# Designing a nanobody against a DUF5405 protein

The target is a DUF5405 domain-containing protein from Anaerotignum sp. MB30-C6.

Target sequence: MIKLIRDYCIDGQAYDYALKLDTKKDDKDGKRVYSVIGYYGTVDGCIQGLYKVLCRKLVAEEVLTLKEAEKRFQDIANELKVVMPDCFK

Starting nanobody (numbered sequentially, like the target): QVQLVESGGGLVQAGGSLRLSCAASGSISRDSAGGWYRQAPGKQRELVATIDVYGDLNYADSVKGRFTISRDNAKNTVYLQMNSLKPEDTAVYYCRHFDYSGDGSRDYWGQGTQVTVSS

Predicted starting complex, target first:
Amino acid sequence: MIKLIRDYCIDGQAYDYALKLDTKKDDKDGKRVYSVIGYYGTVDGCIQGLYKVLCRKLVAEEVLTLKEAEKRFQDIANELKVVMPDCFK
Amino acid sequence: QVQLVESGGGLVQAGGSLRLSCAASGSISRDSAGGWYRQAPGKQRELVATIDVYGDLNYADSVKGRFTISRDNAKNTVYLQMNSLKPEDTAVYYCRHFDYSGDGSRDYWGQGTQVTVSS
């Protein structure tokens, strides 16, 4: 399991990788419960998926000008060490 | 408890199309993650197409532009539209759903449907 930012993680599976969120809850057996966000063929796919998730959440939860949004998206990209997608062309 | 039933498989000529369906028999979240996987004879099961909890789609490179995953939440059904089929697409196709319940989480697999593409 690769721990990422903001309680996200990548869990290796038999055929792929799962992008998961730690729910901070335990099940009836005392095991930590993770919510699956999505499945990807590669670790890079998971990280790119998380970038989209974080950008989407930001826009859903805050009122931003386009310039503010661009800066915040770049901050998320830097935090994940990814290249910002060309979503501002 | 959720049961997944695949349908729509069969024999088709190369260049043809098929539409797979995966119906869930129980209550699932509209925002569940899931997708389609396939296993050809003598090979490992591989990811084909997935849909995340936000509805974003991901495809294996070998199927991009030919296959389309979609979801109908009213019918609890996930579809795989397969166009321009090739003999190398021959496999057993499995659907997968993740369901989060109040006492834990469940990762469900269907029993598979055979797709055979003849040359």

Every structure and outcome here is a computed prediction, and none has been measured.

## 1. Positions 50 and 58

Problem: What do Thr50→Tyr and Asn58→Phe do in the nanobody's CDR2?

Solution: Predicted affinity decreases sharply, and the variant cannot be docked reliably. In the starting design, Thr50 lies against target Tyr39 and hydrogen-bonds to its backbone, while Asn58 rests on target Tyr40. Two added rings may crowd this strand of the target. The starting design remains the current lead.

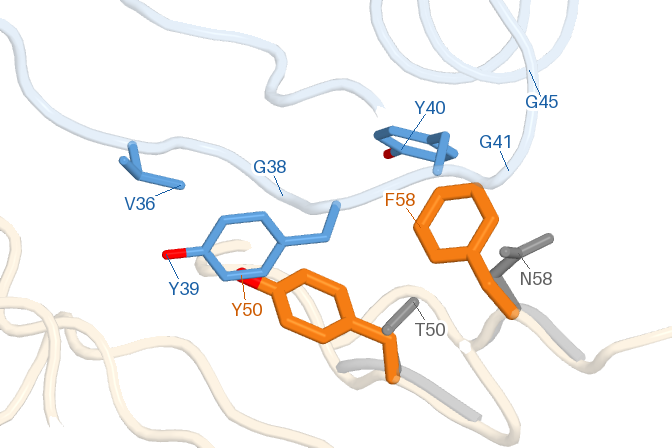
Thr50→Tyr and Asn58→Phe overlaid on the starting pose near target Tyr39 and Tyr40, with old side chains gray, new ones orange and target residues blue. The close-ups each come from a single predicted structure, whose polar contacts are dashed; a bond that most other predictions lack is treated as absent in the text.

## 2. Positions 52, 56 and 103

Problem: How does the nanobody respond to Asp52→Pro and Asp56→Thr in CDR2, plus Asp103→Gly in CDR3?

Solution: The modelled interface deteriorates badly, leaving the pose uncertain. Asp52 and Asp103 only graze the target, but Asp56 forms a salt bridge with target Arg56, which threonine cannot replace. Proline may also distort CDR2.

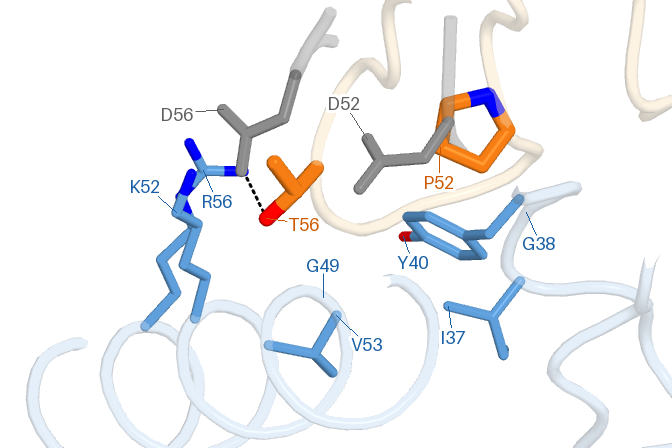
Asp56→Thr and Asp52→Pro with target Ile37, Tyr40 and Arg56.

## 3. Positions 58 and 98

Problem: What follows from Asn58→Ser in CDR2 and Phe98→Ile in CDR3?

Solution: This variant is far inferior by the score and finds no dependable placement. The current lead sets Phe98 against target Ser35, Val36 and Tyr39, and Asn58 against target Tyr40. The smaller replacements probably cover less of that strand.

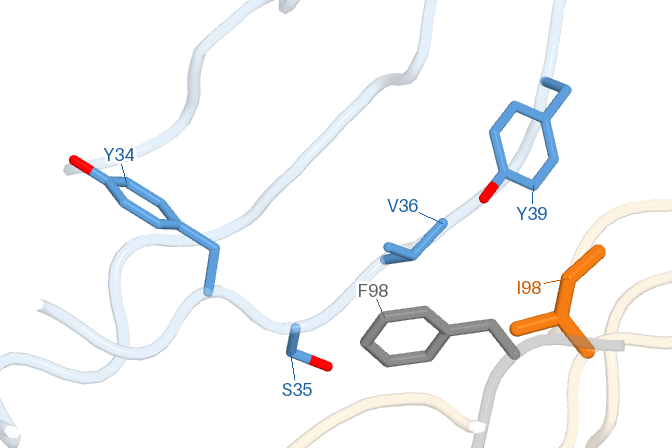
Phe98→Ile with target Ser35, Val36 and Tyr39.

## 4. Positions 33, 52 and 58

Problem: What happens with Ala33→Ile in CDR1, alongside Asp52→Asn and Asn58→Tyr in CDR2?

Solution: Computed binding goes up, and all three substitutions enter the current lead. Where Ala33 reached only target Tyr39, Ile33 spans the strand from Val36 to Tyr39. Asn52 turns a glancing contact into a hydrogen bond with target Tyr40. Tyr58 covers target Tyr40 and Gly41 and bonds to the glycine's backbone.

Some contacts go, including the hydrogen bond from nanobody Arg96 to target Gln13. Fuller coverage of the strand plausibly outweighs them, though no single substitution can take the credit.

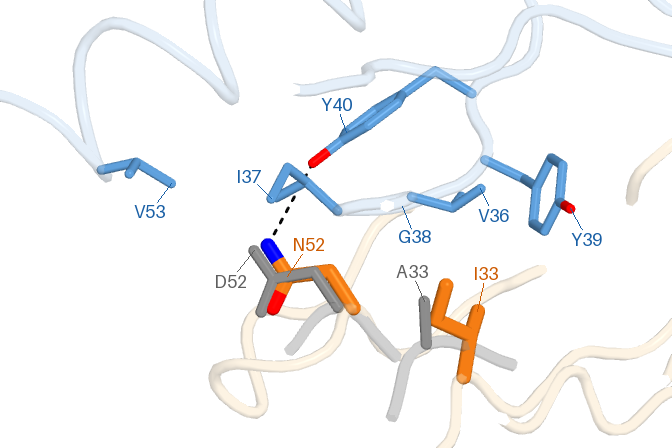
Ala33→Ile and Asp52→Asn along target Val36 to Tyr40.

## 5. Positions 56, 58 and 98

Problem: How do Asp56→Asn, Tyr58→Arg and Phe98→Tyr affect the nanobody?

Solution: They are predicted to impair binding severely, and no trustworthy pose emerges. Asn56 lacks the charge that pairs with target Arg56, and Arg58 gives up the ring lying on target Tyr40 and Gly41. Tyr98 adds a hydroxyl that may fit poorly beside target Val36 and Tyr39.

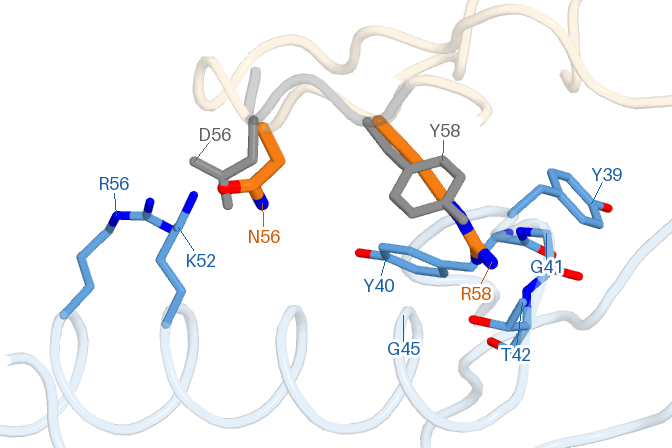
Tyr58→Arg and Asp56→Asn overlaid on the earlier pose near target Tyr40, Gly41 and Arg56.

## 6. Positions 33, 50 and 100

Problem: What comes of Ile33→Val, Thr50→Arg and Tyr100→Arg, one in each CDR?

Solution: Computed binding goes down steeply, with no clear docking position. Valine shortens the side chain spanning target Val36 to Tyr39. Long, charged arginines may be hard to accommodate where Thr50 bonds to target Tyr39 and Tyr100 rests on target Ser35 and Val36.

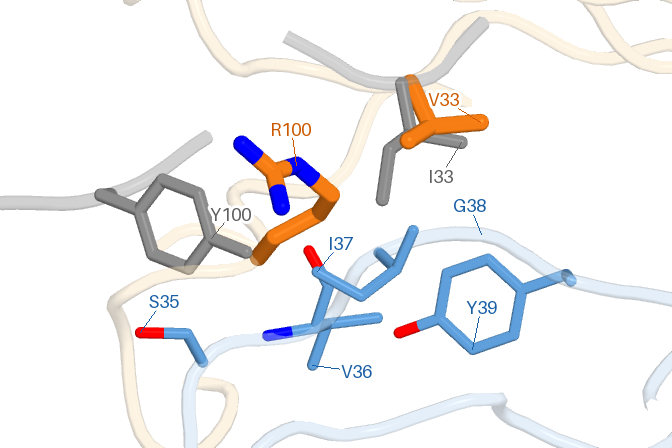
Tyr100→Arg and Ile33→Val overlaid on the earlier pose along target Ser35 to Tyr39.

## 7. Positions 33 and 96

Problem: What if Ile33→Val is paired with Arg96→Glu in CDR3?

Solution: Predicted affinity decreases greatly, and the placement is unreliable. Nanobody Arg96 forms a salt bridge with target Asp16 and leans on target Tyr39. Glutamate would face that aspartate with a like charge, a likely penalty, although Val33 may contribute too.

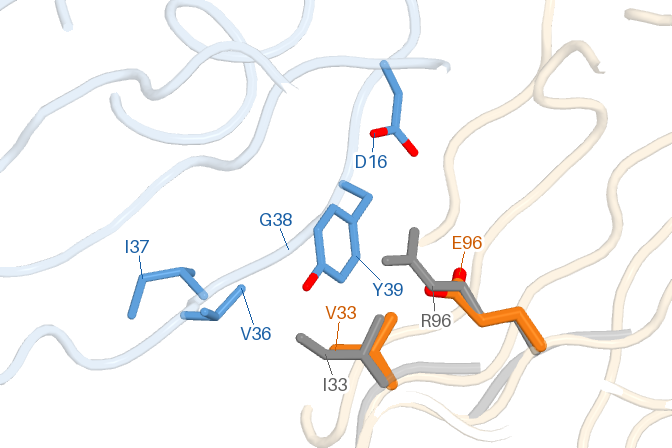
Ile33→Val and Arg96→Glu overlaid on the earlier pose near target Asp16 and Tyr39.

## 8. Positions 33 and 52

Problem: How does the nanobody fare with Ile33→Gln and Asn52→Leu?

Solution: It is much inferior by the score, and its orientation is unresolved. Glutamine puts a polar amide where Ile33 makes hydrophobic contact with target Val36 to Tyr39. Leucine cannot make Asn52's hydrogen bond to target Tyr40.

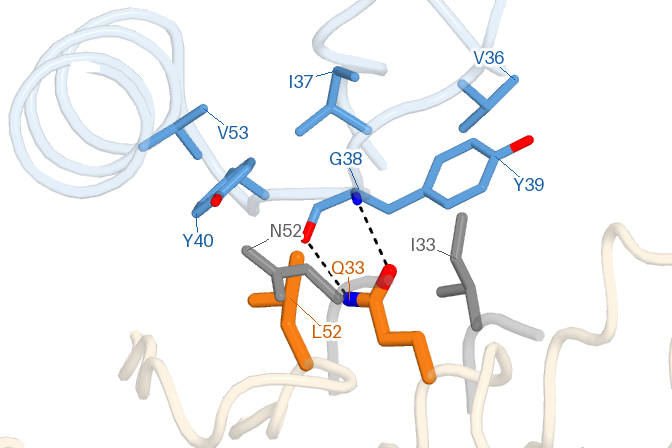
Ile33→Gln and Asn52→Leu along target Val36 to Tyr40.

## 9. Positions 52 and 100

Problem: And if Asn52→Leu comes with Tyr100→Asn instead?

Solution: The modelled interface deteriorates, though less drastically. Leu52 sits against target Ile37, Gly38 and Tyr40 without the hydrogen bond, and nanobody Ile33 loses touch with target Gly38. Asn100 keeps its contacts with target Ser35 and Val36 and adds a bond to the Val36 backbone, so leucine is the likelier liability. Since a pose survives here, Gln33 probably contributed to the previous result.

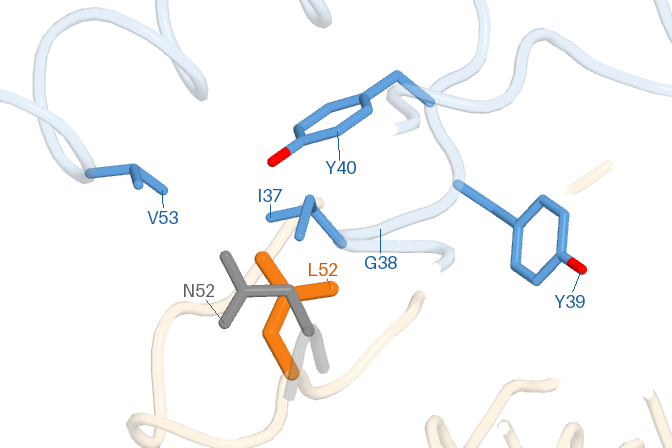
Asn52→Leu with target Ile37, Gly38 and Tyr40.

## 10. Positions 56 and 103

Problem: What is the effect of Asp56→Pro in CDR2 and Asp103→Trp in CDR3?

Solution: The pair is predicted to impair binding heavily, leaving the docking in doubt. Proline removes the salt bridge to target Arg56 and constrains the loop's backbone. Asp103 has no consistent partner on the target, so contacts say little about tryptophan's role.

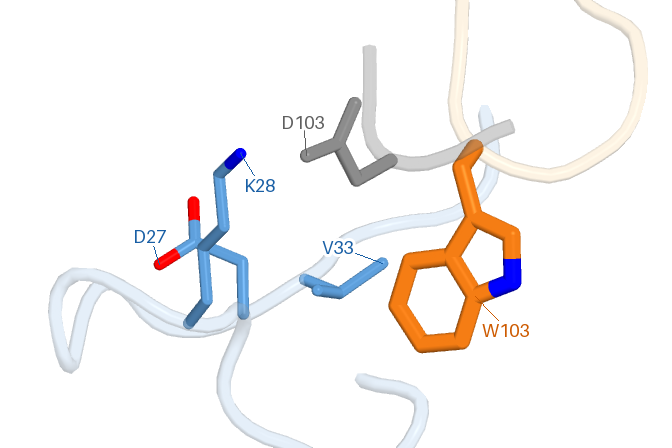
Asp103→Trp with target Asp27, Lys28 and Val33.

## 11. Positions 53 and 100

Problem: What do Val53→Ile in CDR2 and Tyr100→Phe in CDR3 change?

Solution: Computed binding is essentially unchanged, and the current lead stays. Like valine, Ile53 nestles against target Ile37 and shares a backbone-to-backbone hydrogen bond with it. Phe100 merely brushes target Val36, suggesting that tyrosine's closer contact with Ser35 and Val36 adds little.

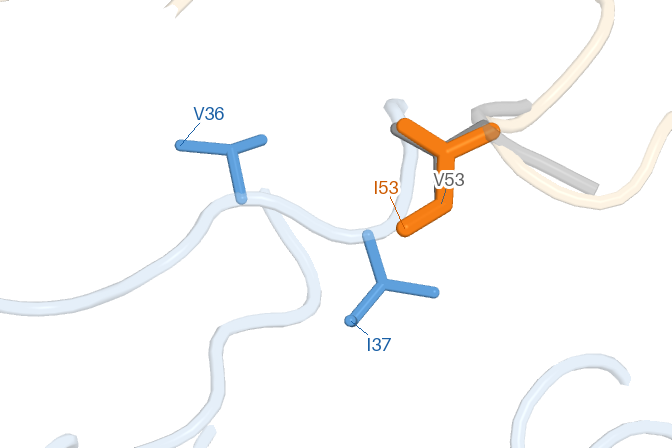
Val53→Ile with target Val36 and Ile37.

## 12. Positions 52, 54 and 58

Problem: How does CDR2 respond to Asn52→Phe, Tyr54→Ala and Tyr58→Trp?

Solution: Predicted affinity decreases dramatically, and no convincing pose remains. Phe52 cannot hydrogen-bond to target Tyr40, and Ala54 lacks the ring that covers target Ile37 and Val53. Trp58 may fit target Tyr40 and Gly41 less well than tyrosine does.

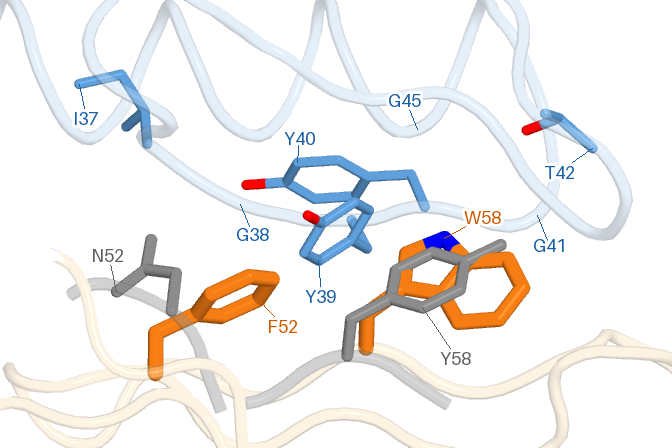
Tyr58→Trp and Asn52→Phe along target Ile37 to Thr42.

## 13. Positions 52 and 58

Problem: Where do Asn52→Arg and Tyr58→Leu take the design?

Solution: The modelled interface deteriorates severely, and the nanobody's position becomes uncertain. Arginine may be too long to reproduce Asn52's bond to target Tyr40. Leucine has no polar group to replace Tyr58's bond to the target Gly41 backbone.

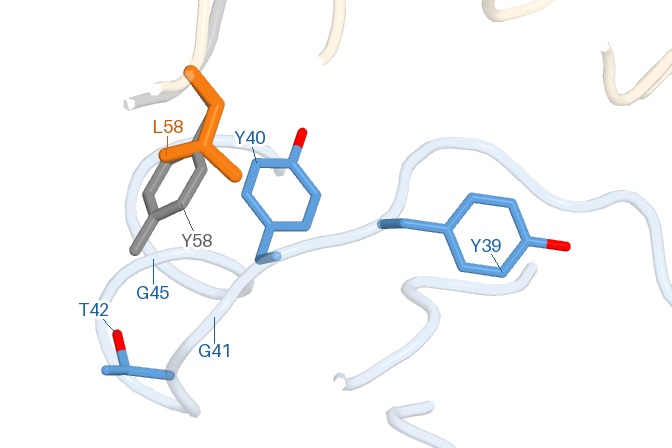
Tyr58→Leu with target Tyr39, Tyr40 and Gly41.

## 14. Positions 53 and 100

Problem: What if Val53→Ile is combined with Tyr100→Gln?

Solution: This variant is superior by the score and becomes the current lead. Ile53 preserves valine's contacts with target Ile37. Gln100 no longer rests on target Ser35, but stays against Val36 and gains a hydrogen bond to its backbone.

Variant 11 differs only in having Phe100, so glutamine accounts for the advantage over it. Its amide likely suits the strand's exposed backbone better than a nonpolar ring.

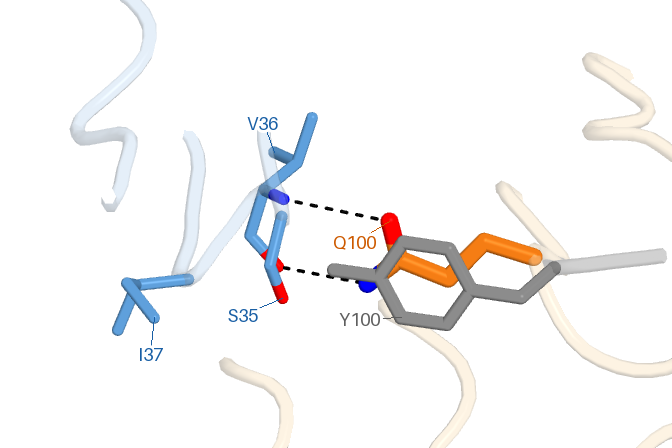
Tyr100→Gln with target Ser35, Val36 and Ile37.

## 15. Positions 34 and 56

Problem: What results from Gly34→Val in CDR1 and Asp56→Gln in CDR2?

Solution: The modelled interface improves, and both substitutions join the current lead. Gln56 trades the salt bridge to target Arg56 for contact with Lys52 and Val53 on the same helix, including a hydrogen bond to the Lys52 backbone. Nanobody Thr50 keeps its bond to target Tyr39 but no longer presses against it.

The salt bridge is thus dispensable here, perhaps because glutamine is long enough to find other partners. Val34, like glycine, makes no lasting target contact, but it could help indirectly.

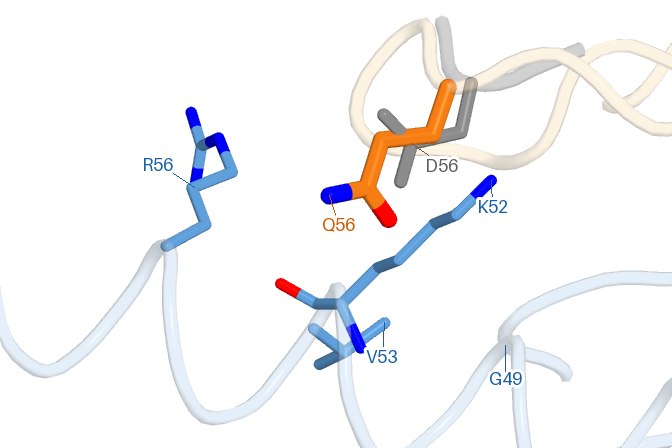
Asp56→Gln with target Lys52, Val53 and Arg56.

## 16. Positions 52 and 96

Problem: How do Asn52→Glu and Arg96→Leu alter the nanobody's interface?

Solution: Computed binding goes down a long way. Glu52 only skims the target, losing the bond to Tyr40, while Leu96 lets go of target Asp16 and Tyr39. The framework residues Tyr37 and Leu47 also lose some packing. Nanobody Arg106 picks up a salt bridge with target Asp16, and Gln100 adds bonds to target Ser35 and Val36, but these apparently cannot compensate.

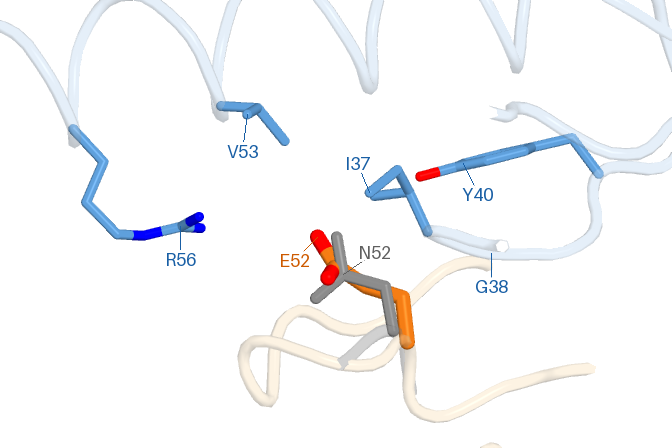
Asn52→Glu with target Ile37, Tyr40 and Arg56.

## 17. Positions 52 and 96

Problem: What about Asn52→Pro with Arg96→Tyr?

Solution: These are predicted to impair binding greatly, and the complex cannot be modelled with confidence. Proline has no side-chain group to bond with target Tyr40, and tyrosine has no positive charge for target Asp16. Either loss could contribute.

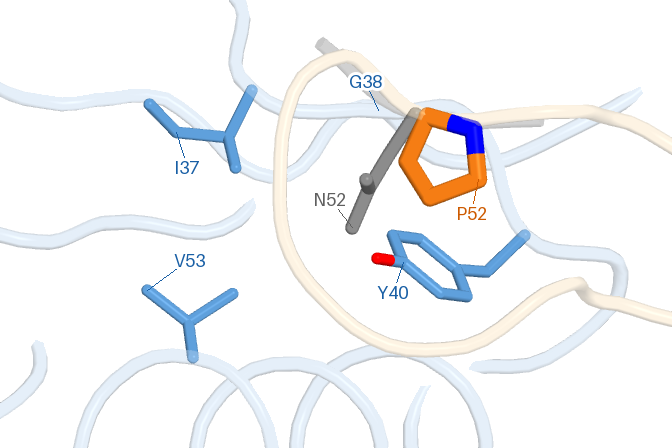
Asn52→Pro overlaid on the earlier pose near target Ile37, Gly38 and Tyr40.

## The resulting design

Variant 15 is the best overall, far superior to the start by the score and with a confidently predicted interface. It carries Ala33→Ile, Gly34→Val, Asp52→Asn, Val53→Ile, Asp56→Gln, Asn58→Tyr and Tyr100→Gln.

Final sequence: QVQLVESGGGLVQAGGSLRLSCAASGSISRDSIVGWYRQAPGKQRELVATINIYGQLYYADSVKGRFTISRDNAKNTVYLQMNSLKPEDTAVYYCRHFDQSGDGSRDYWGQGTQVTVSS

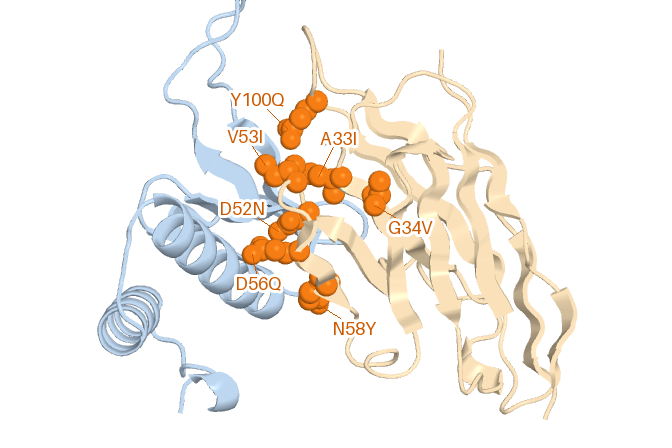
The whole final complex, with the target pale blue, the nanobody pale orange and side chains that differ from the start shown as orange spheres.

## What this target wants

The predictions favor covering the target's strand from Val36 to Tyr40 with hydrophobic side chains and neutral hydrogen bonds. On the nanobody, Ile33, Phe98 and valine or isoleucine at 53 supply the packing. Thr50, Asn52, Tyr58 and Gln100 supply side chains suited to hydrogen bonding, mostly with the target's backbone.

Beside the strand, the favored design meets the target's helix with aromatic Tyr54 and long, neutral Gln56. It pairs positively charged Arg96 with target Asp16, while its framework residues Tyr37, Arg45, Leu47 and Trp109 gather around target Tyr15 and Asp16.

The predictions argue against replacing nanobody Asn52 or Arg96, enlarging Thr50, shrinking Ile33 or making it polar, exchanging Tyr58 or Phe98, and putting proline in CDR2. These substitutions all came in combinations, so each warning is an inference.